Q: The target is an ANR family transcriptional regulator from Enterobacterales.

Target sequence: MDKYHQFARIAVKAECDECYLTALQFWQKSIKTKEGYLHREWVNKRIEMCKNKIARKQKNSYQFYAK

Starting binder: SAGGPLSEAEEEELFAIVEAFHYIYAEYLEVLRRSSDKREVLREMIAFLTSYVETAERRYGRGDEKARRKIAWMRDNLEELREELRAVQ

Here is the predicted structure of the unmutated complex.
């Protein structure tokens, strides 16, 4: 299994567990591999989705704190 | 009852379906990038990936929350493609 698939496997599993910070970190590792460039559109899509999920979580935490 | 744990072999098979789904999706995005017929590529991609979701739902849809989250992950990604298809004229 090449390095891209090793990192992408971890990232997908983390996404399934809703662990978006972990997923983001491993998608970012995967895109830096040789094979990751070949899949860059998919990986960039995953990165943006993970960032959006993290940002929404932070916004919700702020709203909770402000109460 | 609905939501019992999958066996180790069943978990391995379900995650293999998830892995195949993500790999195929990534390959098709490259085809889509190069294609002049975006609508046709999206239709083919959706049809192909739908078969993976249907297989996982049929075999493992009565699994626990962990199994259902894996299926939902695939279903959410498939719905994103359907939204992209609706946006293409």

A: All structures and binding effects discussed here are predicted, not measured.

Q: What does the binder edit E27→M, in helix 1, do?

A: It ranks worse, so the starting design remains the current lead. E27 only grazes the target's H39, yet with methionine the binder cannot be placed reliably. So faint a contact doesn't explain the loss.

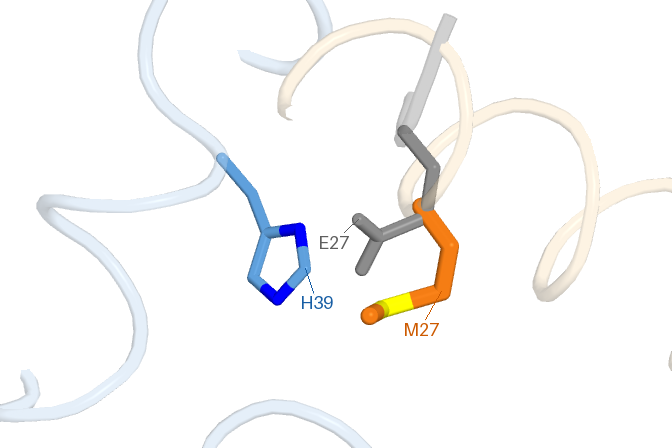
E27→M near target H39, with the old side chain gray, the new one orange and the target blue. In every panel, a dashed line is a polar contact in that particular model; the discussion ignores those that don't recur across predictions.

Q: And H22→N, in the same helix?

A: Computed binding goes up, making this the current lead. Histidine rests against the target's V12 and W42; asparagine keeps the V12 contact and hydrogen-bonds to W42. Its compact amide probably suits the indole's polar edge. Binder R69 also gains a hydrogen bond to the backbone of target C16.

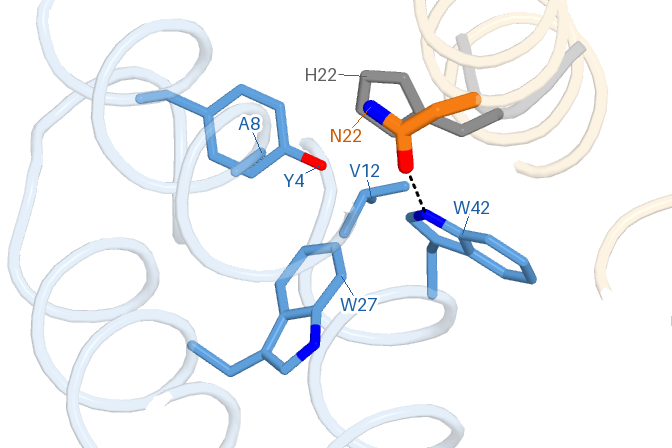
H22→N among target Y4, A8, V12, W27 and W42.

Q: What about E19→P with E30→N?

A: The pair ranks far worse and is dropped. Binder E19 forms a salt bridge with target R9, while E30 just brushes target L38. The candidate has no dependable bound structure. Proline removes the charge and may distort helix 1, but the two edits aren't separated here.

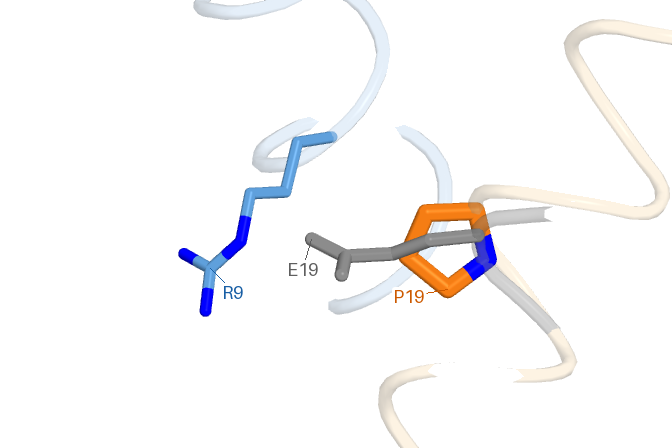
E19→P beside target R9, overlaid on the earlier design's pose.

Q: How does Y23→R fare?

A: It is computed to be favorable and is carried forward. Both side chains lie against target H5, so the local contact offers no clear reason. Over in helix 3, binder R69 trades its hydrogen bond to target C16 for a salt bridge with target E18.

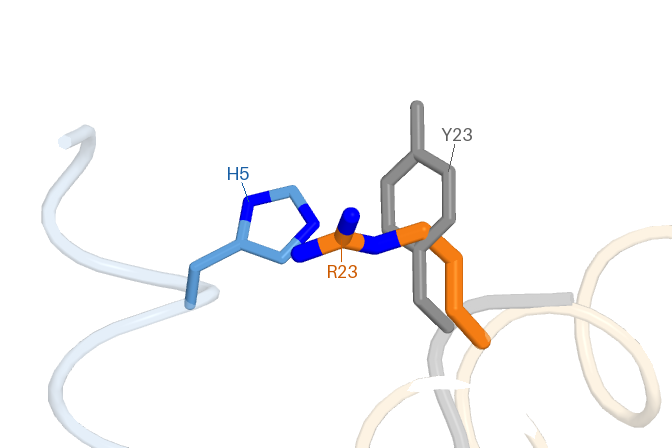
Y23→R next to target H5.

Q: What happens with Y25→A?

A: This candidate outperforms in silico and becomes the current lead. Alanine still touches target W42, and binder L29 and R33 gain contact with target E41. The salt bridge to target K45 passes from binder E80 to E84. Removing the bulky ring may let helix 1 settle closer.

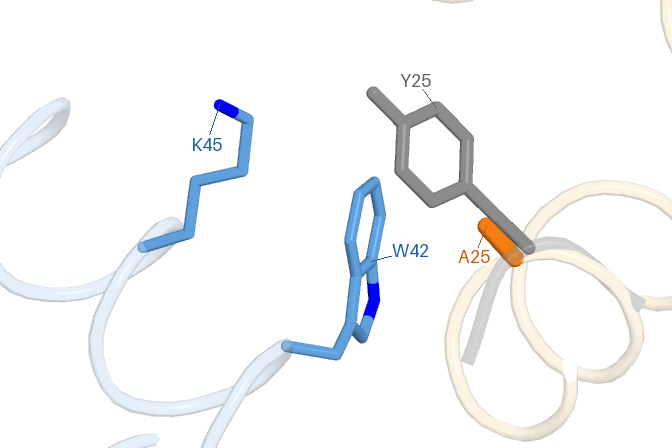
Y25→A with target W42 and K45.

Q: And R33→W together with W73→R?

A: Computed binding goes down sharply, and neither edit stays. R33 touches target E41, though it sits near the like charge of target R40. W73, in helix 3, nestles against the target's V12, E15, C16 and W42 and hydrogen-bonds to E15. No convincing complex emerges afterward. Losing that ring is a plausible cause, but R33→W could contribute.

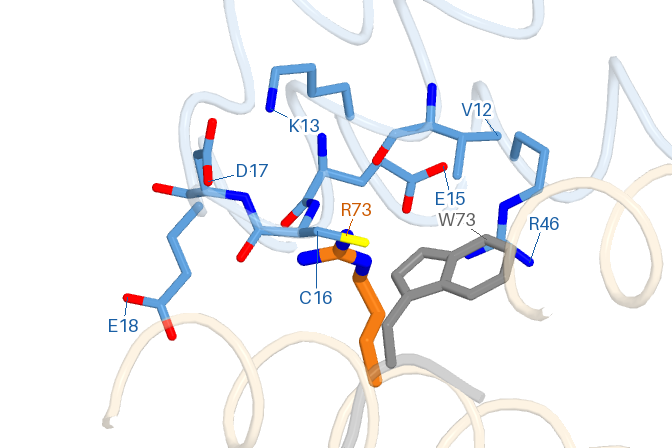
W73→R overlaid on the earlier pose, near target V12, E15, C16 and R46.

Q: What does V18→I do in helix 1?

A: It ranks far worse, so valine stays. Either residue only skims the target's V12 and C16. Binder R23 loses target H5, while binder R69 gains a salt bridge with target E18. The extra carbon may nudge the helix, though the contacts hardly account for so large a drop.

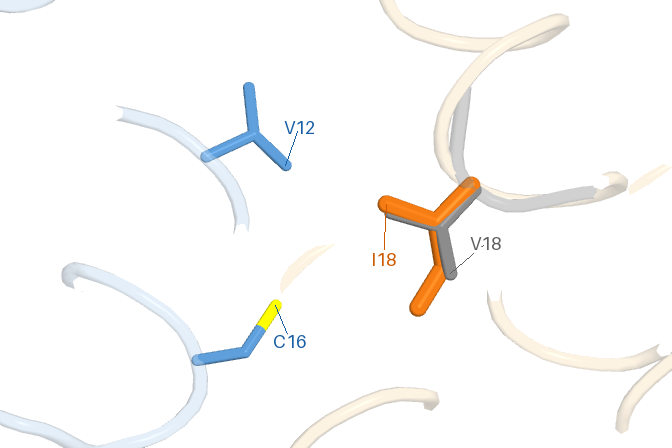
V18→I facing target V12 and C16.

Q: How about L29→P?

A: It is predicted to destabilize the complex and is set aside. Leucine contacts the target's E41 and W42, whereas proline reaches only E41. Binder R33 switches from packing against E41 to a salt bridge with it. Lost W42 contact and a strained helix probably outweigh that pairing.

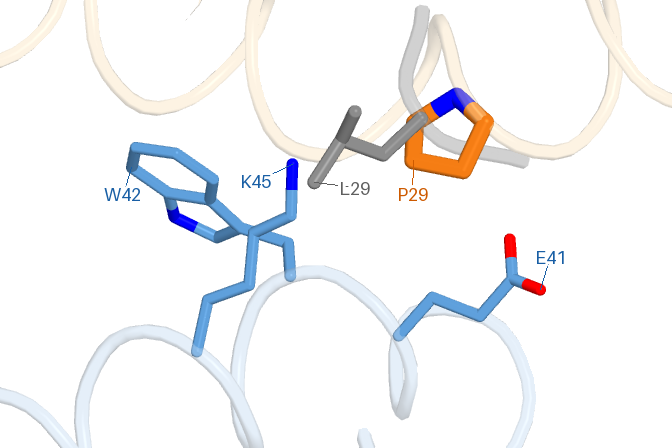
L29→P near target E41, W42 and K45.

Q: And R23→L?

A: It underperforms the current lead in silico, so arginine remains. Leucine meets target H5, as arginine and tyrosine do. Arginine's charge or flexibility may give it the edge over both, but the contacts don't show how.

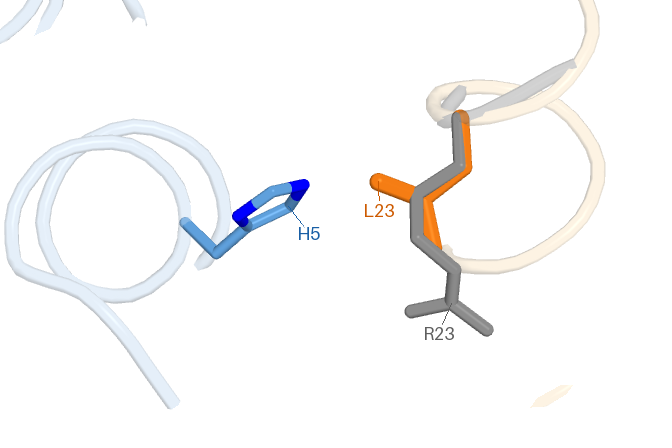
R23→L beside target H5.

Q: What comes of N22→P plus A26→Q?

A: The combination is computed to be strongly unfavorable and is discarded. In the current lead, N22 hydrogen-bonds to target W42, and A26 tucks against target H39 and W42. The candidate's placement is uncertain. Proline lacks the side-chain amide and glutamine may crowd the site, so either could be responsible.

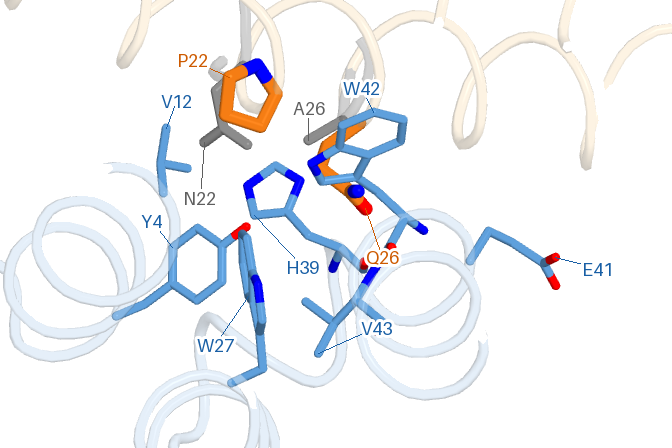
N22→P and A26→Q overlaid on the earlier pose, near target V12, H39 and W42.

Q: What if A26→Q comes with A9→E?

A: That ranks far worse, leaving the current lead unchanged. Binder position 9 has no lasting target contact either way. Q26 keeps target H39 and W42 and adds packing and a hydrogen bond with target Y4, while binder N22 gains packing against W42. Both candidates with Q26 fare poorly, suggesting this spot prefers a small residue to extra contacts, though neither isolates the edit.

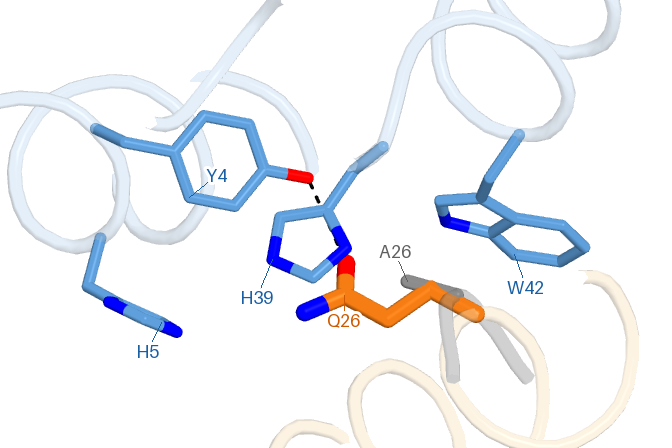
A26→Q among target Y4, H5, H39 and W42.

Q: How does N22→I compare?

A: Computed binding goes down steeply, and asparagine is retained. N22 touches target V12 and hydrogen-bonds to target W42; with isoleucine, no trustworthy binding arrangement appears. Since histidine also trails asparagine, the site seems to favor a side chain both small and polar.

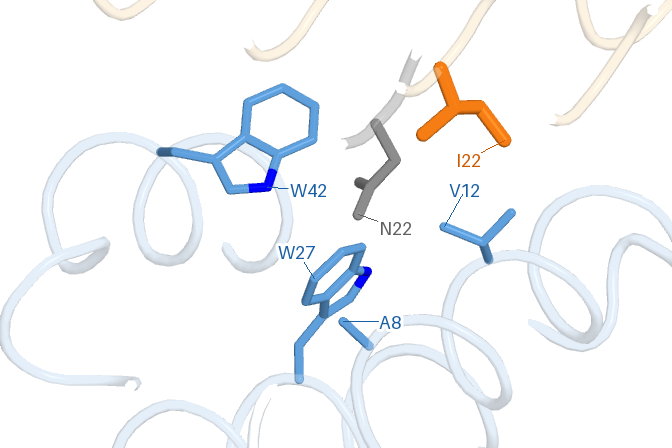
N22→I with target A8, V12, W27 and W42.

Q: And W73→A?

A: It is predicted to destabilize the complex severely and isn't kept. A methyl group cannot span the target's V12, E15, C16 and W42 or hydrogen-bond to E15, and the binder's position becomes uncertain. This single edit supports reading W73 as an anchor.

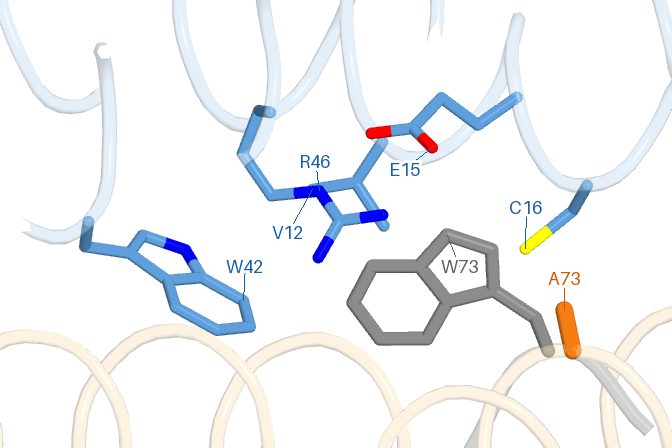
W73→A overlaid on the earlier pose, with target V12, E15, C16, W42 and R46.

Q: What about E19→A?

A: It ranks worse, so glutamate stays. Packing and a salt bridge with target R9 dwindle to a glancing touch, although binder N22 gains packing against target W42. Alanine suits helices, so the lost R9 pairing is the likely cost.

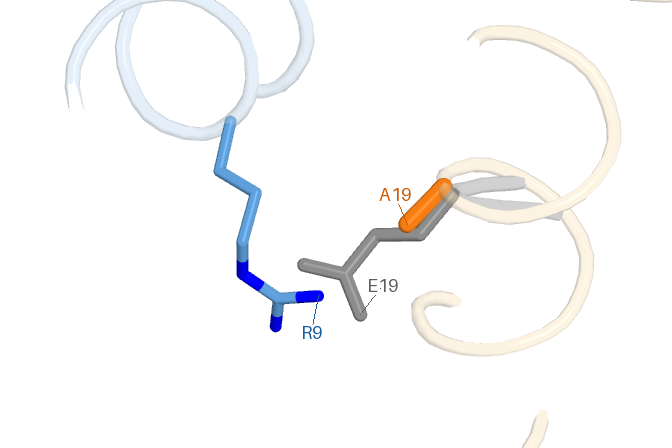
E19→A opposite target R9.

Q: How does F15→L turn out?

A: It underperforms by a wide margin in silico and is dropped. Phenylalanine, early in helix 1, covers the target's R9, V12 and K13; leucine scarcely reaches K13. A broad ring apparently fits the surface formed by valine and the hydrocarbon stems of those basic residues.

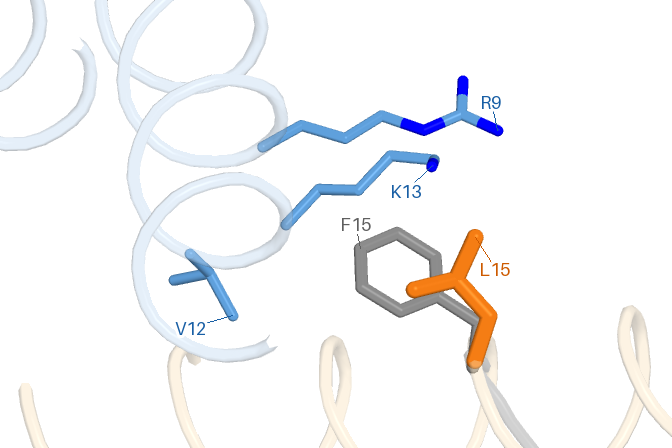
F15→L beside target R9, V12 and K13.

Q: And L29→Y with E30→V?

A: Together they are predicted to stabilize the complex, and both join the current lead. Y29 keeps the target's E41 and W42 and adds K45. Where E30 only grazes target L38 and R40, V30 sits against L38, a natural nonpolar match. Binder A26 gains a backbone hydrogen bond to target H39, and binder R33 gains one to L38's backbone plus a salt bridge with E41. Binder E84 loses its salt bridge with K45. This end of helix 1 seems better seated, though neither edit can take sole credit.

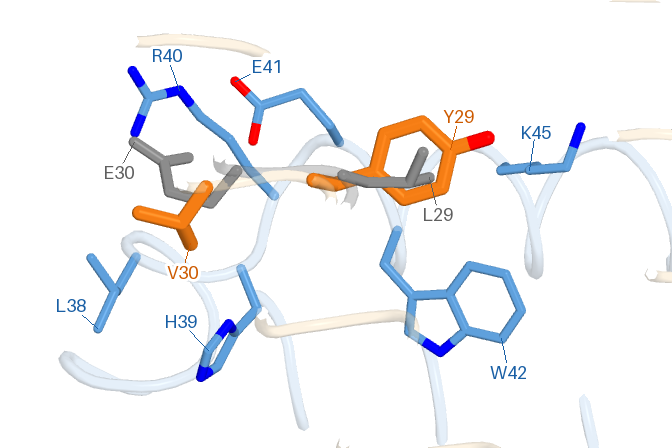
L29→Y and E30→V along target L38, H39, R40, E41, W42 and K45.

Q: What does E84→R do in helix 3?

A: Computed binding is essentially unchanged, and the current lead stands. E84 now hardly reaches target K45, and arginine finds no steady partner, which probably explains why reversing the charge matters so little.

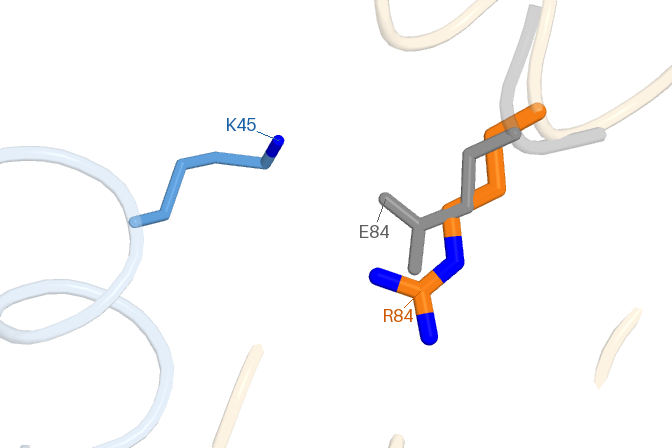
E84→R near target K45.

Q: Which design ranks best overall?

A: The one carrying H22→N, Y23→R, Y25→A, L29→Y and E30→V. It ranks far better than the start, and its interface is predicted with confidence.

Its sequence: SAGGPLSEAEEEELFAIVEAFNRIAAEYYVVLRRSSDKREVLREMIAFLTSYVETAERRYGRGDEKARRKIAWMRDNLEELREELRAVQ

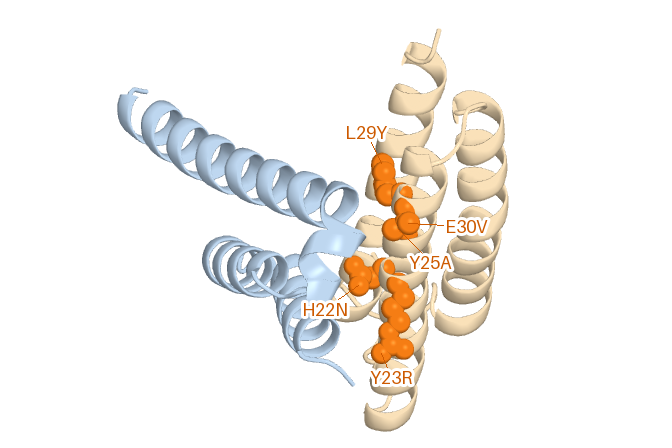
The final complex, with the target pale blue, the binder pale orange and side chains that differ from the start as orange spheres.

Q: What does this target want from a binder?

A: The predictions favor two helices covering the target's V12 and W42, anchored by the binder's large aromatics F15 and W73. Near W42 they prefer compact binder residues: a hydrogen-bonding asparagine at 22, alanine at 25 and probably alanine at 26. They also favor an acid at 19 for target R9, arginine at 23 beside target H5, and Y29 with V30 against the target's surface from L38 to K45.

They disfavor shrinking the aromatic anchors, enlarging V18, placing isoleucine at 22, removing the charge at 19 or putting proline along the binding stretch of helix 1.